The target is a helix-turn-helix domain protein from Planctomycetia: MEPSPTSLQLLTVPEVGERLKISTSAVYRLVESGRLSCHRIGNGRGVIRVSECDLREYLESCRQSRSTREPQAMVTRKPLRHLSA

The starting design is a 94-residue minibinder: GPPPEDVPEEVMEEIKAFMEKNGIGEDLPEHMQRRIIEQVARDNAEEIRRGMSPLEMIRNIRYAAMFIRDNMPVSEEEAEAYDRLIDELEEMLQ

Backbone model:
């Protein structure tokens, strides 16, 4: 049986900023734009908390790789590396 | 506790002048206004030095008020005052 309580780890806005190396203002902007998912906890306006899963999904959305699905209108393939199909 | 980074006086004076010019936070006690100014400066010093638009400044003042209300010890009266300021700034941004 996995211990359930350790799966509820939430980050505060300052903690997200430290993890991403950005300002807290930048974190609020990400949350308000919808790029970073969050939970609002408590009454009224609530406080913002970000799960590790939310943070990981955001980081995956920001990943830029030299071989990824960069949407190029023109395809300039180099068949030298892949000739099998 | 100890502050994590220096806050440039010139940046704080710019934020204070902006708030005075635009009537932002005039209803707040001076110590609450100062907390906002310090938080904006700590969080945005580089962008302010590069040139921050008036709309971005209003937005960042609003974020500072949100941060203080959510993460620092404030009384219920202080929290309500920050909430009113946050709402006013949101209307200015529409």
């Amino acid at each position: 049986m996995e211990p359930s309580p350790t799966s509820l780890q939430l980050l505060t806005v300052p903690e997200v900023g430290e993890r991403l190396k950005i300002s807290t203002s930048a974190v609020y902007r990400l949350v308000e734009s919808g790029r970073l998912s969050c939970h609002r906890i408590g009454n009224g306006r609530g406080v913002i908390r970000v799960s590790e899963c939310d943070l990981r999904e955001y980081l995956e959305s920001c990943r830029q790789s030299r071989s990824t699905r960069e949407p190029q209108a023109m395809v300039t393939r180099k068949p030298l590396r892949h000739l099998s199909a | 506790g100890p502050p994590p980074e220096d806050v440039p006086e010139e940046v704080m004076e710019e934020i204070k002048a902006f708030m005075e010019k635009n009537g932002i936070g005039e209803d707040l006690p001076e110590h609450m206004q100062r907390r906002i100014i310090e938080q904006v400066a700590r969080d945005n010093a580089e962008e302010i030095r590069r040139g921050m638009s008036p709309l971005e400044m209003i937005r960042n003042i609003r974020y500072a008020a949100m941060f203080i209300r959510d993460n620092m010890p404030v009384s219920e009266e202080e929290a309500e005052a920050y909430d009113r300021l946050i709402d006013e700034l949101e209307e200015m941004l529409q």

The site centres on a helical stretch of the target bearing Thr24, Ser25, Tyr28, Arg29 and Glu32, and extends to Pro14, a loop carrying Arg45, and a strand with Val47 and Arg49. The binder lays helix 3 across this surface, while helix 2 meets Thr24 and Ser25 and helix 4 meets Arg45. Every structure and effect on binding described here is computed, not measured.

## Round 1: R59L and D83Y

With R59L and D83Y, the design is expected to be a weaker binder than the start. Originally, Arg59 on binder helix 3 has no stable partner, and Asp83 on helix 4 only grazes the target's Arg45. The variant cannot be placed reliably, so contacts do not explain the loss.

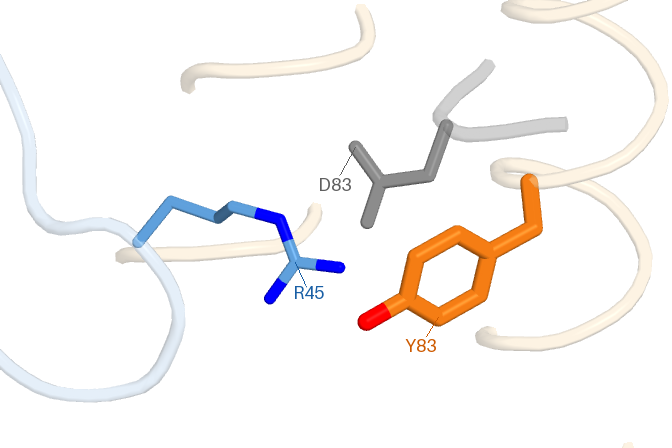
D83Y beside target Arg45, with the old side chain in gray, the new one in orange and the target's residues in blue. Only one of the repeated predictions is pictured each time, with dashes for its possible hydrogen bonds; the text follows the consensus of the predictions, so the two can differ.

## Round 2: N71L

N71L, on helix 3, is predicted to be neutral. Asn71 rests against the target's Pro14, and leucine reaches Thr12 as well. The binder shifts and its Asp70 pairs with target Arg49, but there is no net gain, and the start remains the current lead.

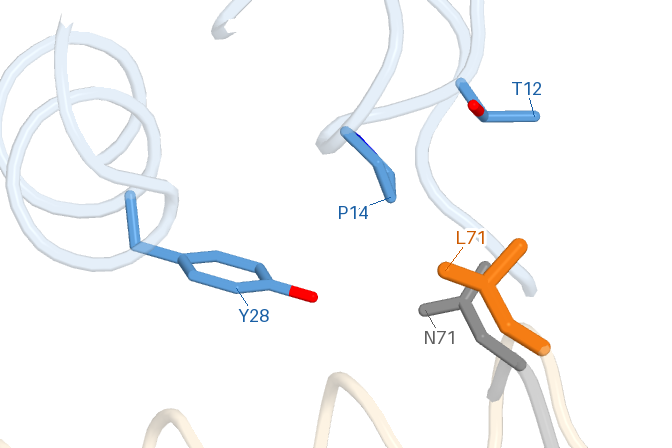
N71L with target Thr12, Pro14 and Tyr28.

## Round 3: V11I and N71E

Together, V11I and N71E make the design far more likely to bind, by the model, and both enter the current lead. Position 11, on helix 1, makes no lasting target contact either way. Glu71 stays against the target's Pro14 and adds a salt bridge to Arg49, while binder Phe67 gains packing and a backbone hydrogen bond with target Tyr28. The new charge pair is the likeliest explanation, though this round alone cannot separate the changes.

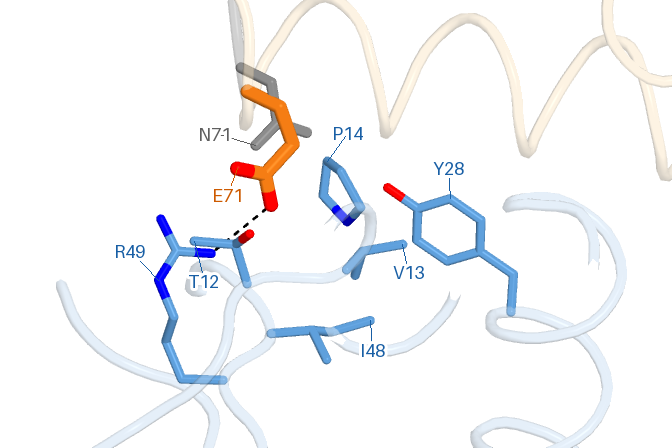
N71E with target Pro14, Tyr28, Arg49 and their neighbours.

## Round 4: M66F and R69M

The helix 3 pair M66F and R69M is predicted to be deleterious. Phenylalanine lies against the target's Tyr28, as methionine did. Replacing Arg69 removes a positive charge close to target Arg45, which sounds helpful, but Met69 finds no partner and binder Asp70 leaves target Val47. Either change could be responsible.

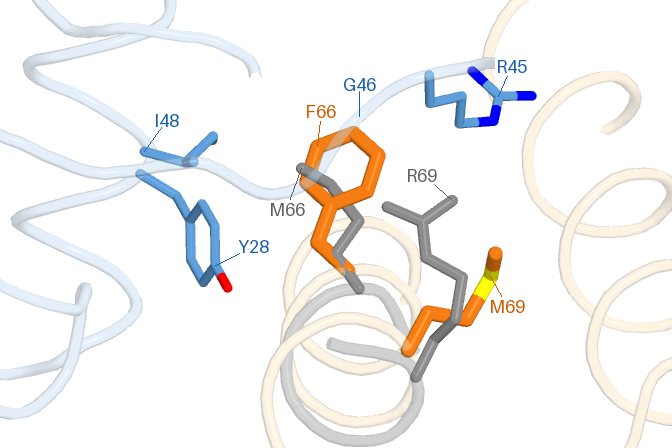
M66F and R69M with target Tyr28, Arg45, Gly46 and Ile48.

## Round 5: F67W and R69T

Combining F67W with R69T is expected to give a much weaker binder. Phe67 touches the target's Pro14, Thr24 and Tyr28; tryptophan gives up Pro14 and the backbone hydrogen bond to Tyr28. Thr69 hydrogen-bonds to target Arg45, but the binder moves, and its Asp87 and Glu90 lose their salt bridges to that arginine. The larger ring may fit poorly here.

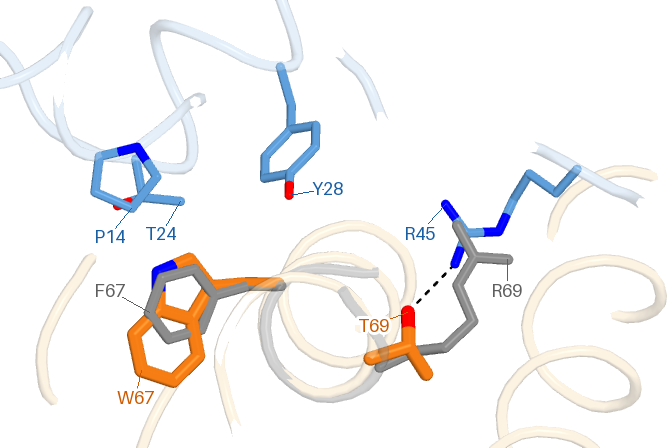
F67W and R69T with target Pro14, Thr24, Tyr28 and Arg45, the old binder overlaid on the new pose.

## Round 6: F67S and E71K

F67S with E71K leaves the design far less likely to bind, by the model. No dependable arrangement of the complex emerges. Serine removes the ring that lay against target Tyr28, and lysine puts a positive charge where glutamate paired with target Arg49, so repulsion is a plausible contributor.

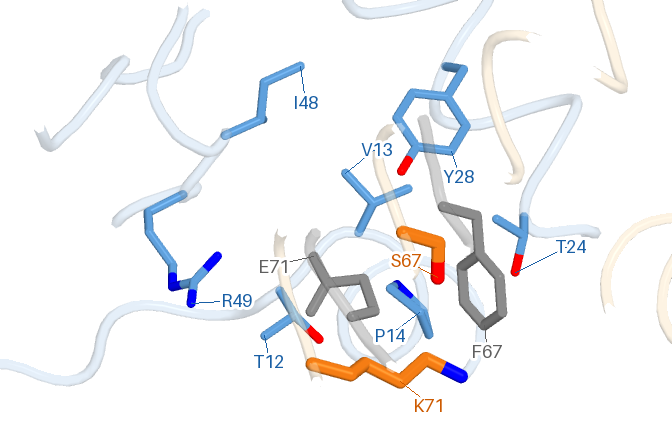
F67S and E71K with target residues including Pro14, Thr24, Tyr28 and Arg49.

## Round 7: F67D

On its own, F67D is predicted to be deleterious. Aspartate keeps the contacts with target Tyr28 and even adds a hydrogen bond to it, but no longer touches Pro14 or Thr24. Binder Glu90 also parts from target Arg45. Partly burying a carboxylate may cost more than the new bond repays.

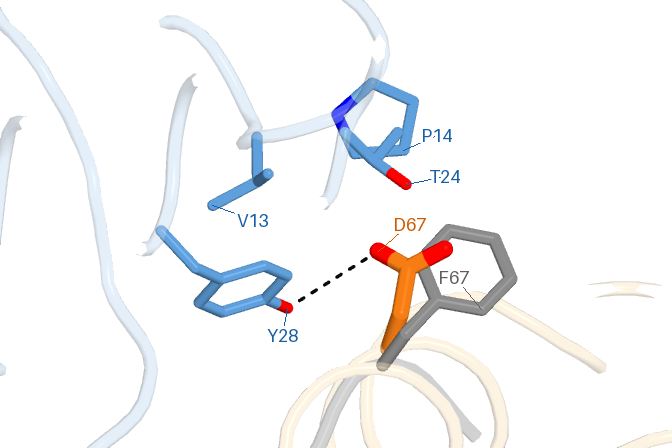
F67D among target Val13, Pro14, Thr24 and Tyr28.

## Round 8: Y63L

The Y63L variant is expected to be a much weaker binder. Tyr63, on helix 3, spans the target's Ser25, Tyr28, Arg29 and Glu32 and hydrogen-bonds to Glu32. Leucine reaches only Tyr28, and the binder shifts, losing hydrogen bonds from its Asp43 and Phe67. The tyrosine's long ring and polar tip appear to hold the helix in register.

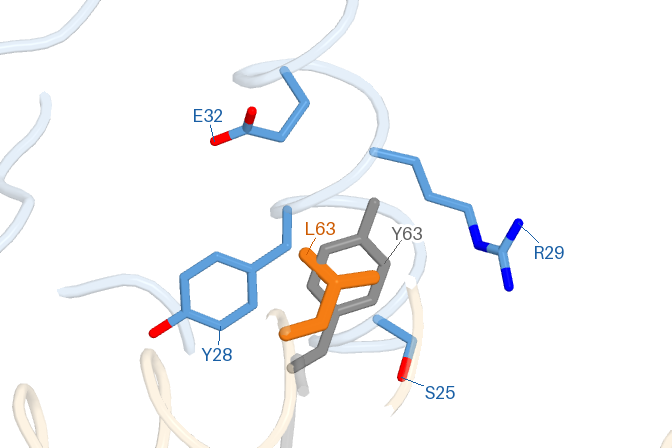
Y63L against target Ser25, Tyr28, Arg29 and Glu32.

## Round 9: D43E

D43E, on helix 2, makes binding less likely, by the model. Asp43 hydrogen-bonds to the backbone of target Thr24 and Ser25 and to the Ser25 side chain, much as aspartates often cap the start of a helix. Glutamate bonds only to Thr24. Since the charge is unchanged, the extra length probably spoils the geometry.

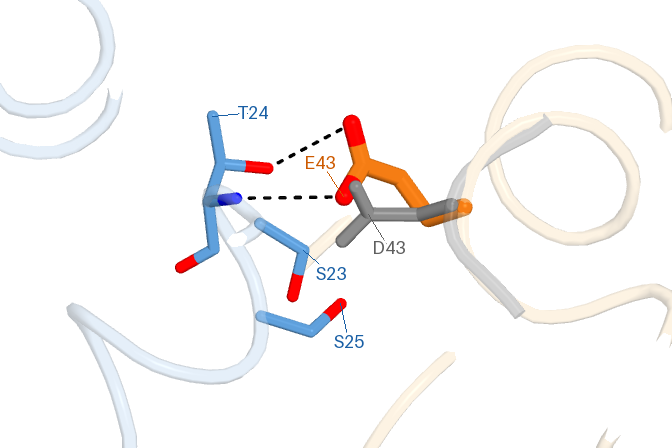
D43E beside target Ser23, Thr24 and Ser25.

## Round 10: I86S

I86S is predicted to be deleterious. Ile86, on helix 4, leans on the target's Arg45, whereas serine hardly reaches it, and the salt bridge from binder Glu90 goes too. Arginine has a hydrocarbon stem as well as a charged tip, and this one seems to benefit from nonpolar support.

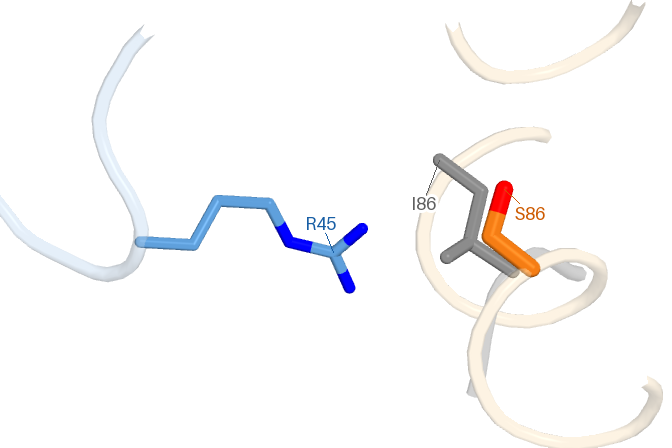
I86S beside target Arg45.

## Round 11: R62H and D83W

R62H and D83W together are expected to yield a far weaker binder. Arg62, on helix 3, forms a salt bridge with target Glu32 that the shorter, mostly neutral histidine does not replace. Trp83 does settle against target Arg45. The lost bridge is the obvious suspect, but the bulky tryptophan may share the blame.

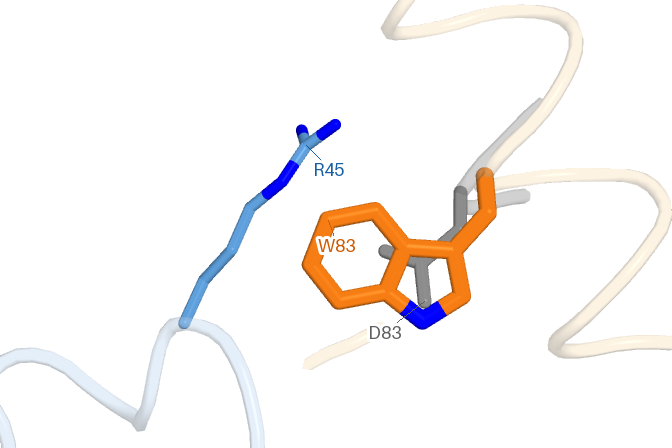
D83W beside target Arg45.

## Round 12: E71T

E71T is predicted to be strongly deleterious. Threonine still touches the target's Pro14, but the salt bridge to Arg49 is gone, and new hydrogen bonds from binder Asp70 to target Tyr28 and Ile48 do not compensate. This single change supports the view that Glu71 drives the gain in round 3.

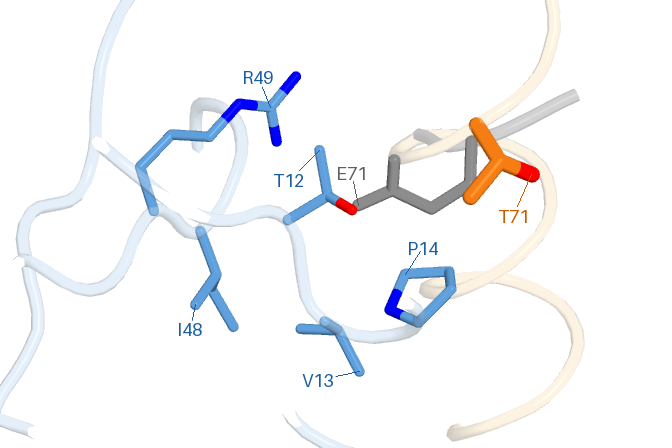
E71T with target Thr12, Val13, Pro14, Ile48 and Arg49.

## Round 13: Q39R and E56S

With Q39R and E56S, the design is about as likely to bind as the current lead, by the model, and neither is kept. On helix 2, Gln39 only brushes target Thr24, and arginine holds no contact. On helix 3, Ser56 gives up a salt bridge to target Arg29. Binder Asp43 also loses its bonds to target Ser25; the contacts do not explain why these losses are tolerated.

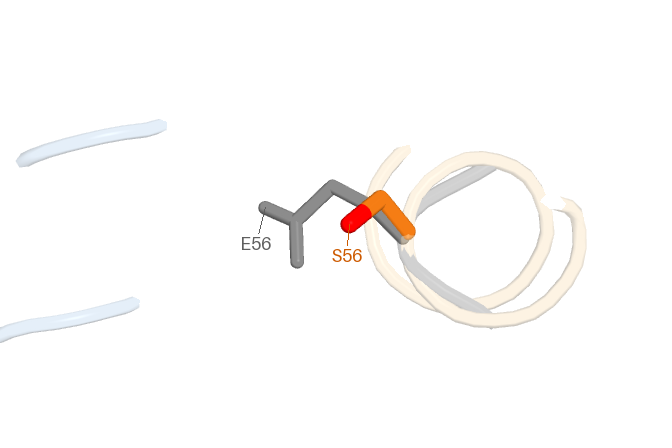
E56S, with the old binder overlaid on the new pose and no target residue near enough to draw.

## Round 14: F67N

F67N is predicted to be beneficial and joins the current lead. Asparagine lets go of target Pro14 but retains the packing against Thr24 and Tyr28 and the backbone hydrogen bond to Tyr28. Binder Gln39 and Asn60 gain hydrogen bonds to target Thr24 and Arg29, respectively, although Asp87 and Glu90 release target Arg45. Given the result with the similarly sized aspartate, this spot seems to welcome a compact polar group if it is uncharged.

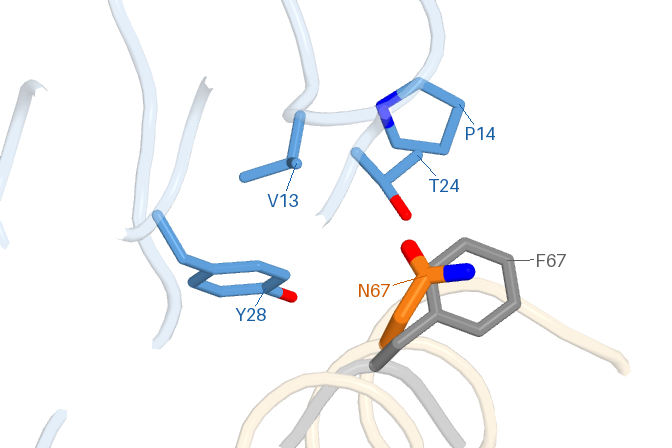
F67N among target Val13, Pro14, Thr24 and Tyr28.

## Round 15: Y63M and D83Y

Y63M plus D83Y is expected to make a much weaker binder. In the current lead, Tyr63 still spans the target helix, and Asp83 now forms a salt bridge with target Arg45. The variant has no trustworthy pose, but removing the ring and removing the charge could both hurt.

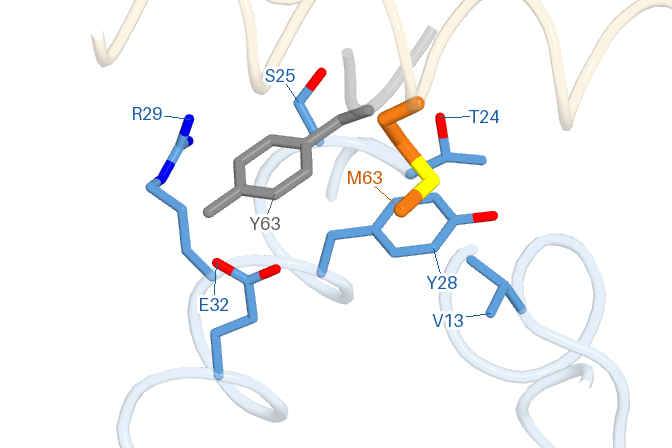
Y63M with target residues including Ser25, Tyr28, Arg29 and Glu32, the variant overlaid on the earlier design's pose.

## Round 16: Y63N and E71D

Y63N and E71D make binding far less likely, by the model. Again the binder's placement is uncertain. Asparagine presumably cannot cover the surface that Tyr63 does, and aspartate may fall short of the target's Arg49 despite keeping the charge.

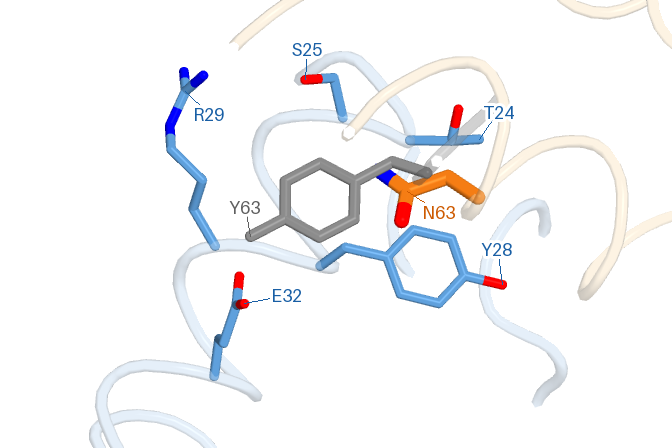
Y63N with target Thr24, Ser25, Tyr28, Arg29 and Glu32.

## The resulting design

The best design comes from round 14 and carries V11I, F67N and N71E: GPPPEDVPEEIMEEIKAFMEKNGIGEDLPEHMQRRIIEQVARDNAEEIRRGMSPLEMIRNIRYAAMNIRDEMPVSEEEAEAYDRLIDELEEMLQ

It is expected to be a far stronger binder than the start, and its interface is predicted with confidence.

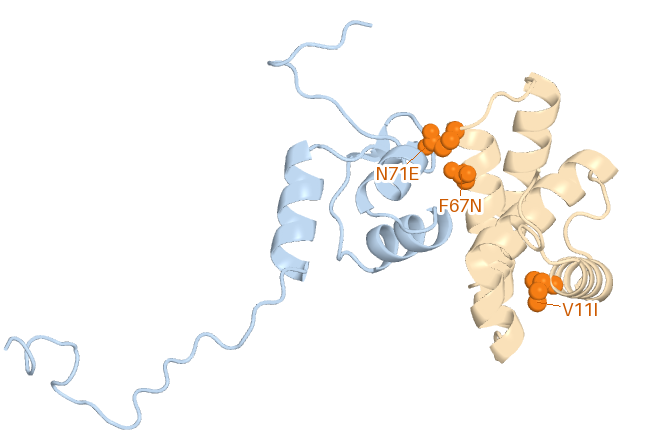
The whole final complex, with the target in pale blue, the binder in pale orange and side chains that differ from the start as orange spheres.

The predictions favor a binder anchored by helix 3, with tyrosine at 63 lying across the target helix and bonding to its Glu32, and glutamate at 71 pairing with target Arg49. At binder position 67, against target Thr24 and Tyr28, neutral asparagine does better than phenylalanine, and aspartate worse. On the flanks, they favor a short aspartate at 43 for target Thr24 and Ser25, and a nonpolar isoleucine at 86 against target Arg45. The binder's Arg62 and Asp83 also look worth keeping, though they are changed only in pairs.

The changes to avoid, by the model, are trading away the ring at 63, removing the negative charge at 71, lengthening the acid at 43 and making 86 small and polar. Every variant that introduces an aromatic side chain at 66, 67 or 83 also fares worse, though always alongside another change.